# Substitutions in a nanobody against a Helicobacter cupin

A phenylalanine on one of the target's strands marks this binding site, with a lysine nearby in the same strand and a hydrophobic patch alongside. The target is a cupin from an unclassified Helicobacter, possibly a single domain of the protein, and the binder is a 116-residue nanobody. All structures and outcomes here are computed, and none has been confirmed by experiment.

Target sequence: MINWLNADFSKKVQFNKLVSSPASDEMQIVIPAGEEIKEHKSPSMIAIQVLKGEIELKVLCSMFTLKDGDMKVIDTGGVEHALKAKVDSVVRLSIYKK

Starting nanobody: QVQLVESGGGLVQPGGRLRLSCAASGFTFSTTLMQWYRQSPGTERELVAAILSIFGFIDYGDSVKGRFTISRDNAKTTVYLEMNSLKPEDTATYYCSARLNWRDYWGRGTQVTVSS

Backbone model:
């Protein structure tokens, strides 16, 4: 059993791959308040879901605010995006394979 | 199963350089946080560098910034540590690690000794 809310906010940003299958990798991202993940591109489609907290998500030139339960799908690879945590946040990132 | 095999350690004079390699298998390399740690006798393991391909994320320990460079080759599933301007204080066993399921998986390590 995986508790996706198992998180330690006393450190910097943490990345934990919790599930790996032929369909996707499922990664927990623990982002303490004020921390960020700078602009980067995924090689494939991703889904970014806030499990707890509040994230500012930049996708290209657009900004989105995601709170508990909100999910944004970036439906193709190569799209630049960045994340910043407004408060201590836990994010589920799904990275699709093909 | 996760396998990590370090290589490239050795004896080098102060001011010298070395390149460490870590061949990885048993997991999806590009979505896994890969790290280099080091440990001298009588000390705790110390983070040297970390890299996560998918985010372009790279981090370094304060004592090695500007001297060491972490990089990767996704096709070879190999992470590298370029060590320049080596000092006697860099003498340690260097370990490759992979972070999965809130656990660190470790290689057996490779010894780096910096002395005249």
């Amino acid at each position: 059993m995986i508790n996706w809310l198992n998180a330690d906010f006393s450190k910097k940003v943490q990345f934990n791959k919790l599930v790996s299958s032929p369909a996707s990798d499922e990664m927990q991202i623990v982002i303490p308040a004020g921390e960020e993940i700078k602009e980067h591109k995924s090689p494939s489609m991703i889904a970014i879901q806030v499990l707890k907290g509040e994230i500012e998500l930049k996708v290209l030139c657009s900004m989105f605010t995601l709170k508990d339960g909100d999910m944004k799908v970036i439906d193709t690879g190569g799209v630049e995006h960045a994340l910043k945590a407004k408060v201590d946040s836990v994010v589920r990132l799904s990275i699709y394979k093909k | 199963q996760v396998q990590l095999v370090e290589s490239g350690g050795g004896l080098v004079q102060p001011g010298g350089r070395l390149r460490l390699s870590c061949a990885a298998s048993g997991f999806t390399f590009s979505t896994t946080l890969m790290q280099w740690y080091r440990q001298s006798p009588g000390t705790e393991r110390e983070l040297v560098a970390a890299i996560l391909s998918i985010f372009g994320f790279i981090d370094y320990g304060d004592s090695v910034k500007g001297r060491f460079t972490i990089s990767r080759d996704n096709a070879k599933t190999t992470v590298y540590l370029e060590m320049n301007s080596l000092k006697p204080e860099d003498t340690a066993t260097y370990y490759c690690s992979a972070r999965l399921n809130w656990r660190d998986y470790w290689g057996r390590g490779t010894q780096v000794t910096v002395s005249s």

Numbering runs sequentially along each chain and follows no antibody scheme. Initially, the binder's CDR2 loop covers that phenylalanine, Phe15, while CDR1 and CDR3 meet the target's Lys17. Each variant is compared with the parent sequence, meaning the best design so far.

## F55L and R99N

Against the parent sequence, F55L with R99N likely ties on binding. In the parent, CDR2 Phe55 rests on the target's Phe15, Ile29, Ile37, His40 and Leu93, and CDR3 Arg99 hydrogen-bonds to target Asn16. Both replacements are smaller, but the variant's placement is uncertain, leaving the tie unexplained. Neither is kept.

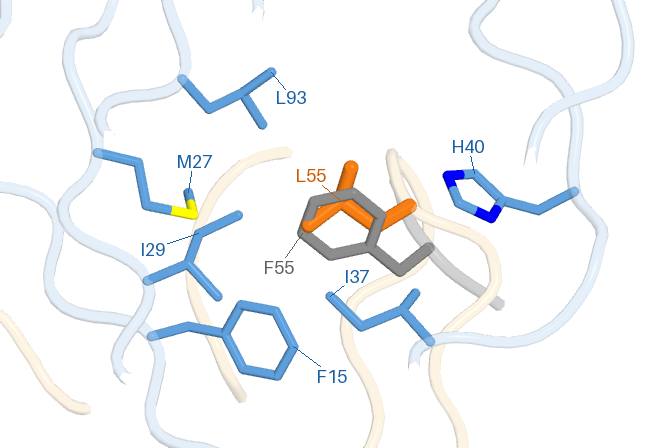
F55L near Phe15, His40 and Leu93, with the old side chain gray, the new one orange and target residues blue. Throughout, dashed lines are the polar contacts of just the one model drawn; the discussion ignores those that don't recur across predictions.

## L33F and I54V

The L33F, I54V variant is predicted to bind better than the parent. In CDR1, Leu33 only grazes target Phe15, whereas Phe33 packs against both Gln14 and Phe15. In CDR2, Val54 keeps isoleucine's contacts with target Pro43 and Ile95. The broad aromatic ring plausibly covers the strand better, although neither substitution is tested alone. Both carry forward.

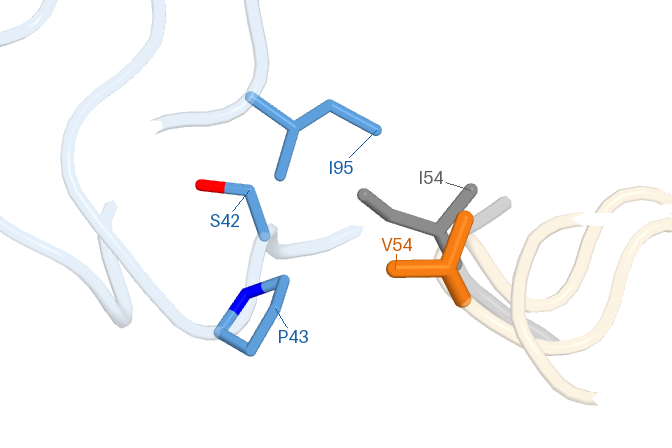
I54V beside target Ser42, Pro43 and Ile95.

## T31E, F33M, V54W and W102S

The binder receives T31E, F33M, V54W and W102S, and predicted binding declines sharply. No reliable complex emerges. The substitutions remove Thr31, which hydrogen-bonds to target Lys17 and Asp25, along with the Phe33 ring and compact Val54. CDR3 also loses Trp102, which lies across target Ile2, Asn6, Asn16, Leu18 and Gln28. Any of these could matter, and the parent stays.

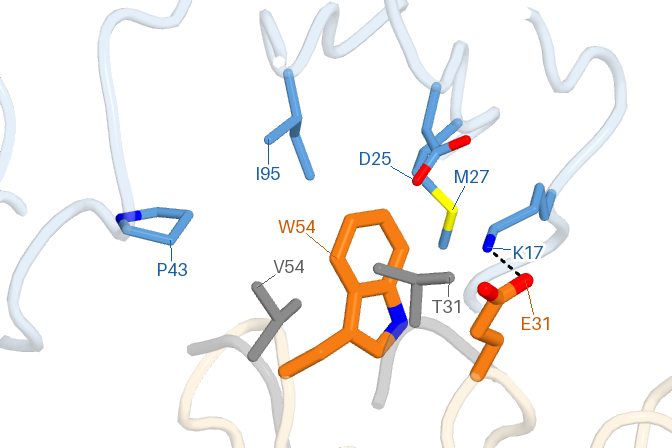
V54W and T31E with target Lys17, Asp25, Pro43 and Ile95.

## D59N

Carrying D59N, the binder roughly matches the parent in predicted binding. CDR2 Asp59 forms a salt bridge with target Lys12 but also sits near the negative Glu35. Neutral asparagine gives up both the attraction and the repulsion, which may cancel, and only brushes Lys12. Asp59 remains.

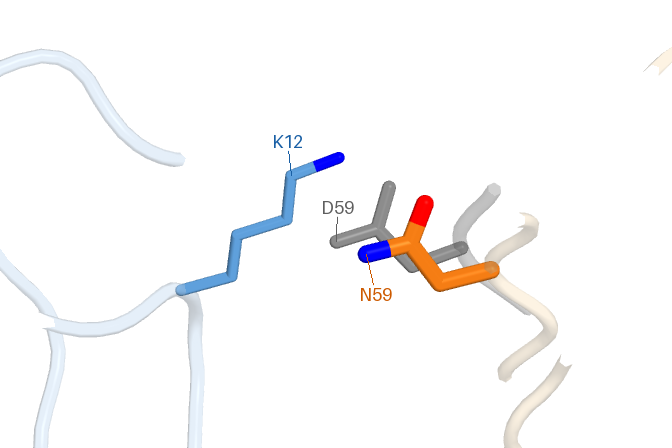
D59N next to target Lys12.

## F55A and F57M

Compared with the parent, F55A with F57M likely loses heavily on binding. The parent's Phe55 contacts target His40, Ser42, Leu93 and Ile95, while Phe57 covers Val13, Phe15 and Ile37. The variant has no dependable pose, but removing both CDR2 rings probably leaves this largely nonpolar surface poorly filled. The pair is dropped.

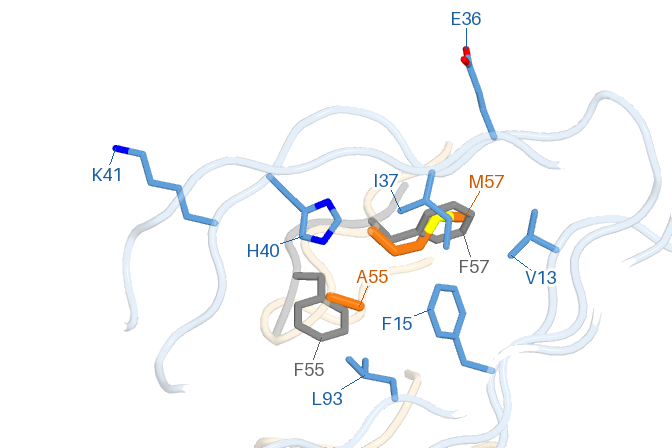
F55A and F57M among target Val13, Phe15, Ile37, His40 and Leu93.

## Q35K and F57I

The Q35K, F57I variant is a far worse predicted binder than the parent, and its position on the target is unresolved. Lysine adds charge where CDR1 Gln35 lightly touches target Gln14. Branched isoleucine may not reproduce the flat face that Phe57 presents to target Val13, Phe15 and Ile37. Their effects cannot be separated, and neither is retained.

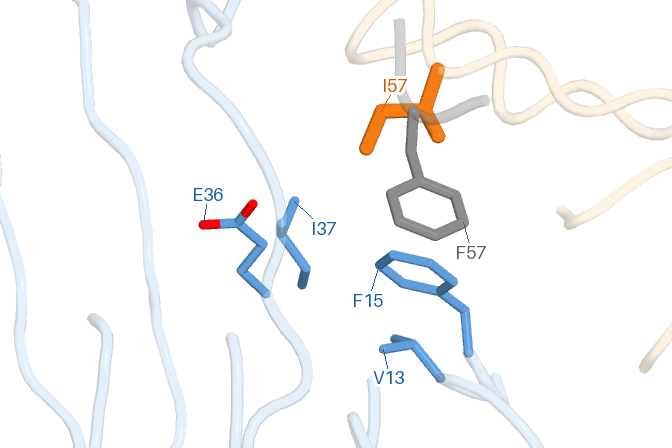
F57I with target Val13, Phe15, Glu36 and Ile37.

## T28E

T28E is introduced in CDR1, and predicted binding improves. A backbone hydrogen bond to target Lys17 gives way to a salt bridge with the same lysine. This charge pairing appears to outweigh the glutamate's proximity to target Asp25 and the loss of hydrogen bonds from binder Thr31 to Asp25 and Thr32 to Lys17. Framework Leu47 also gains contact with target Lys12. Glu28 joins the parent.

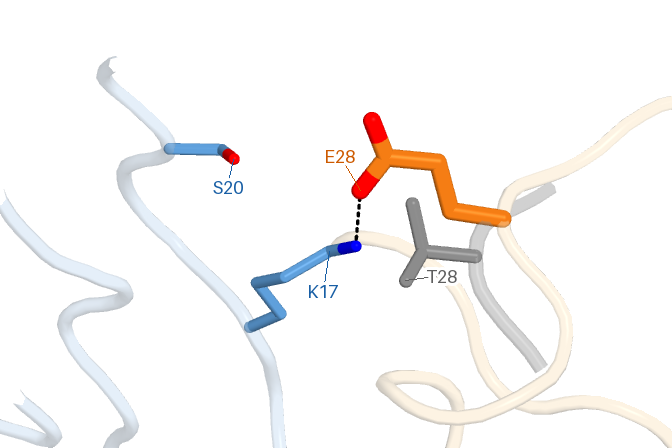
T28E near target Lys17 and Ser20.

## D59Y and N101R

With D59Y and N101R, the binder is expected to outperform the parent. Tyr59 barely reaches target Lys12, abandoning the salt bridge and relieving the repulsion from Glu35. In CDR3, Asn101 only skims target Lys17 and Leu18, while the longer Arg101 packs against Ile2. That reach may help, but so may Phe55's new contacts with target Ile46 and His81. Both substitutions are adopted.

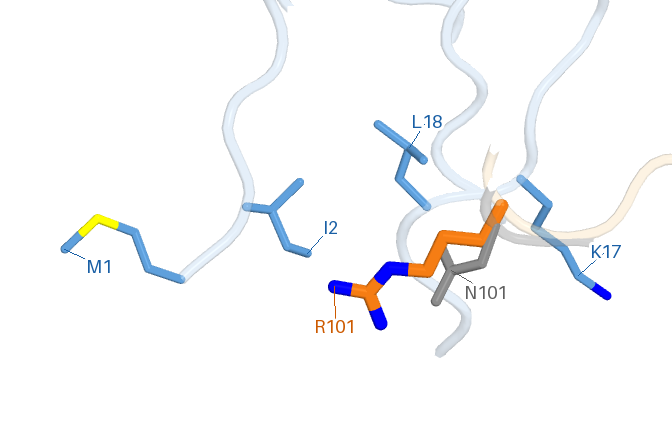
N101R with target Met1, Ile2, Lys17 and Leu18.

## F33N and Y59S

Against the parent, F33N with Y59S likely loses by a wide margin, and no trustworthy pose is found. Binder Tyr59 has little target contact to give up, whereas Phe33 covers target Gln14 and Phe15. Replacing that ring with a small polar amide is the more plausible cause, though it is not isolated. The parent stands.

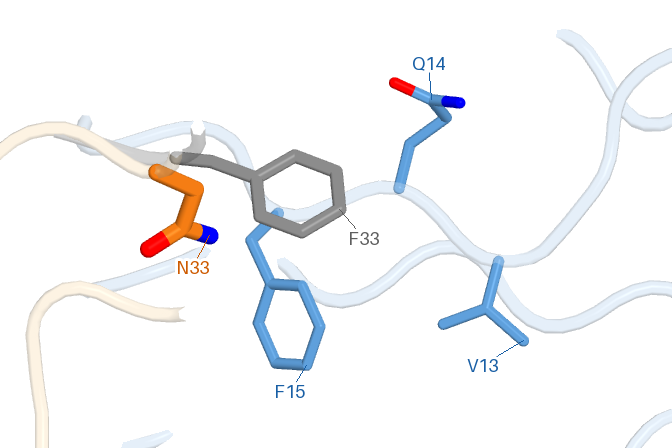
F33N, laid onto the parent's pose, beside target Val13, Gln14 and Phe15.

## T31S and F33E

The T31S, F33E variant is predicted to bind much worse than the parent and cannot be placed with confidence. Serine keeps the hydroxyl of Thr31, which hydrogen-bonds to target Lys17, but loses a methyl group that may help it pack. Glutamate at binder position 33 would bring charge against target Phe15, probably the harsher change. Both are discarded.

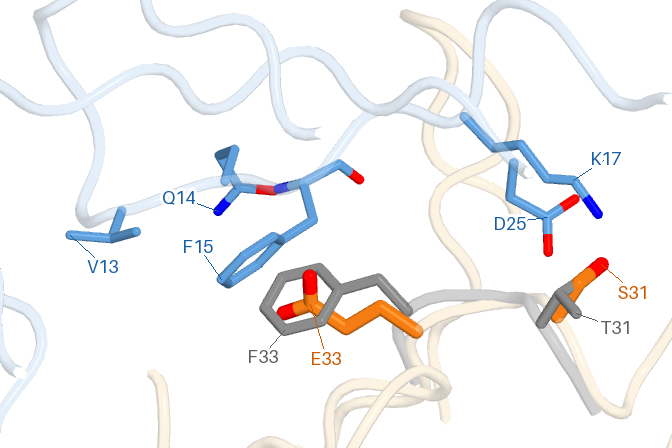
F33E and T31S, laid onto the parent's pose, with target Gln14, Phe15, Lys17 and Asp25.

## T32W and D104E

The substitutions are T32W and D104E, and the computed result is a steep decline. CDR1 Thr32 hardly touches target Lys17, while CDR3 Asp104 forms a salt bridge with target Lys11. Tryptophan may crowd its loop, and the longer acid may misalign the bridge. Without a credible pose these remain guesses, and the parent is unchanged.

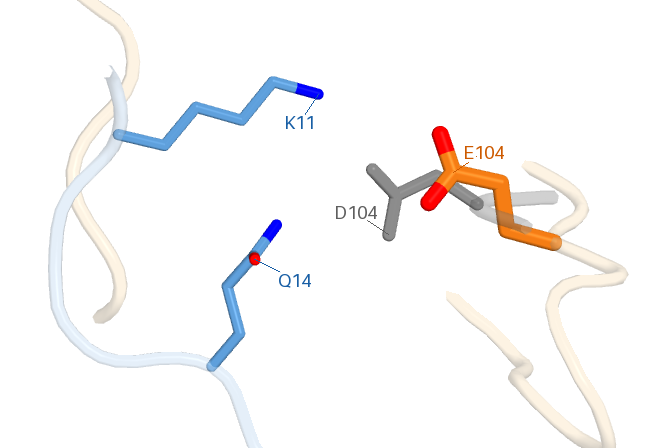
D104E near target Lys11 and Gln14.

## S53G, V54W, F57L and D104L

Bearing S53G, V54W, F57L and D104L, the binder falls far below the parent in predicted binding, with no well-defined complex. In CDR2, glycine may loosen the loop near target Pro43, tryptophan adds bulk by Ile95, and leucine replaces the ring on Phe15 and Ile37. Leu104 cannot pair with target Lys11. No single cause is identifiable, and none is kept.

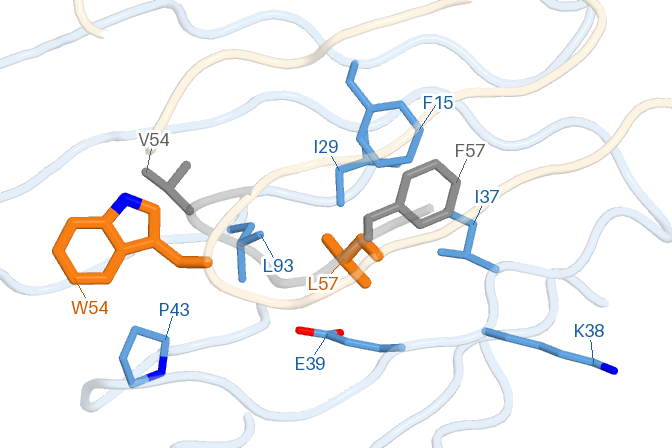
F57L and V54W with target Phe15, Ile37, Pro43 and Leu93.

## E28D and F55W

Relative to the parent, E28D with F55W likely loses substantially. Asp28 preserves the salt bridge to target Lys17. Trp55 extends to target Ile29 and Ile95 and hydrogen-bonds to His81. However, the binder's Phe33 and Gln35 both lose target Gln14, and Leu47 loses Lys12. The larger ring may shift the binder, gaining local contacts at the expense of others. Neither substitution advances.

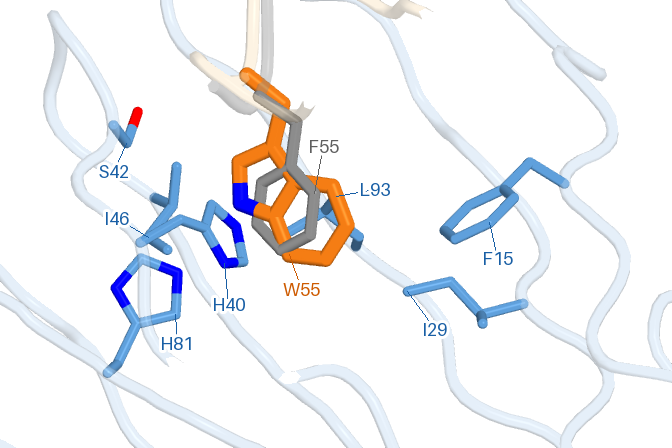
F55W among target Phe15, Ile29, His40, Ile46, His81 and Leu93.

## L52A and F55V

The L52A, F55V variant is a much poorer predicted binder than the parent, and its docking is uncertain. Both original CDR2 residues press on target Phe15, with Phe55 also reaching Ile37, His40, Ile46, His81 and Leu93. Shortening them together probably removes too much hydrophobic packing. Both are set aside.

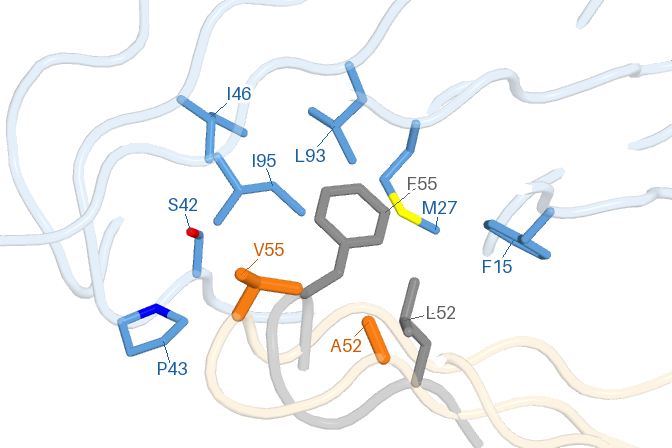
F55V and L52A with target Phe15, Met27, Ile46 and Leu93.

## F55L

F55L is made alone, and predicted binding declines. Leucine retains target Phe15, His40 and Leu93 and picks up Ser42 and Ile95, but gives up Ile37, Ile46 and His81. The binder's Gln35 also loses its hydrogen bond to target Gln14. In this background, the smaller side chain seems to fill the patch less well, so Phe55 stays.

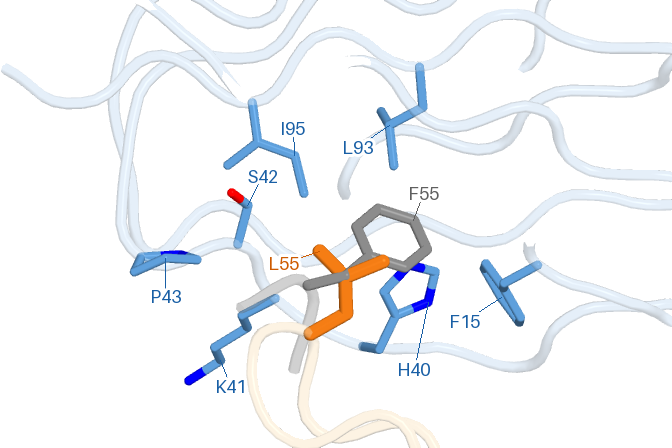
F55L beside target Phe15, His40, Ser42, Leu93 and Ile95.

## F55L, G56D, Y59N and R103E

Carrying F55L, G56D, Y59N and R103E, the binder is predicted to outperform the parent. Leu55 packs on target Phe15, His40, Pro43 and Leu93. Asp56 lacks even glycine's light contacts with His40, Lys41 and Pro43, and Asn59 only grazes target Lys12 and Glu35. CDR3 position 103 has no persistent target contact before or after.

Since F55L alone is unfavorable, its companions evidently compensate, perhaps through loop shape or a more negative charge near the target's lysines. The contacts do not settle this. All four carry forward.

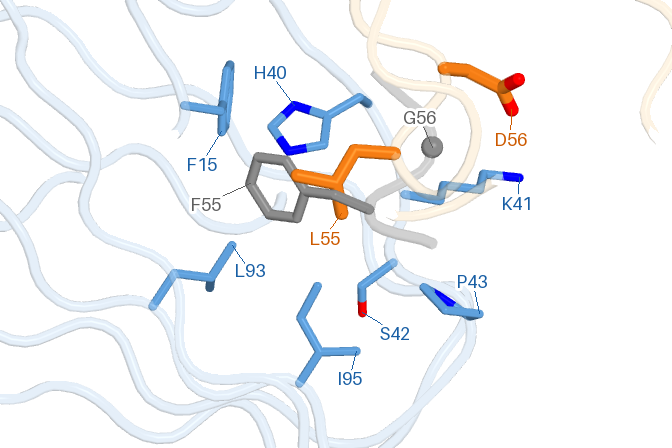
F55L and G56D with target Phe15, His40, Lys41, Pro43 and Leu93.

## What the predictions favor

That variant is the best overall, with a confidently modelled interface and far better predicted binding than the start. It carries T28E, L33F, I54V, F55L, G56D, D59N, N101R and R103E.

Final nanobody: QVQLVESGGGLVQPGGRLRLSCAASGFEFSTTFMQWYRQSPGTERELVAAILSVLDFINYGDSVKGRFTISRDNAKTTVYLEMNSLKPEDTATYYCSARLRWEDYWGRGTQVTVSS

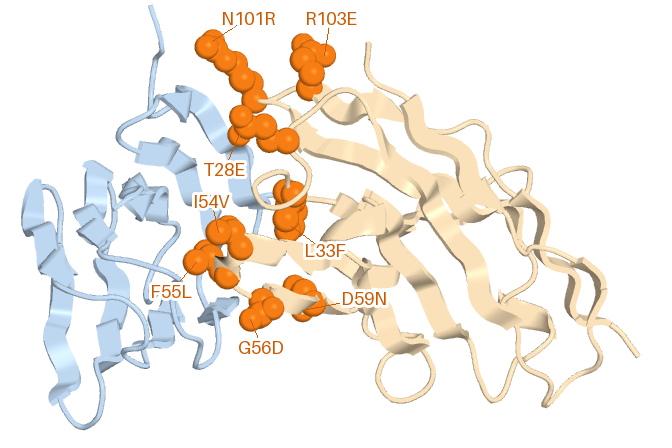
The final complex, with the target pale blue, the binder pale orange and side chains that differ from the start as orange spheres.

The predictions favor hydrophobic cover around target Phe15, supplied by binder Phe33, Leu52, Leu55 and Phe57. Every variant that gives up phenylalanine at 33 or 57 fares much worse, though always alongside other substitutions. Position 55 suits phenylalanine, or leucine in the right background, and position 54 suits a compact side chain against target Pro43 and Ile95.

Polar partners are favored around this core. Binder Thr31 hydrogen-bonds to target Lys17, Gln35 to Gln14 and Arg99 to Asn16, while framework Asp62 pairs with Lys12. Glutamate at 28 helps when introduced, although its salt bridge is not evident in the final model. In CDR3, Arg101 hydrogen-bonds to the backbone of target Leu18, and the broad ring of Trp102 covers the N-terminal region and hydrogen-bonds to Asn6 and Gln28.

On the evidence of combined substitutions, the predictions argue against polar residues at binder position 33, tryptophan at 32, 54 or 55, and shrinking several CDR2 hydrophobic side chains at once.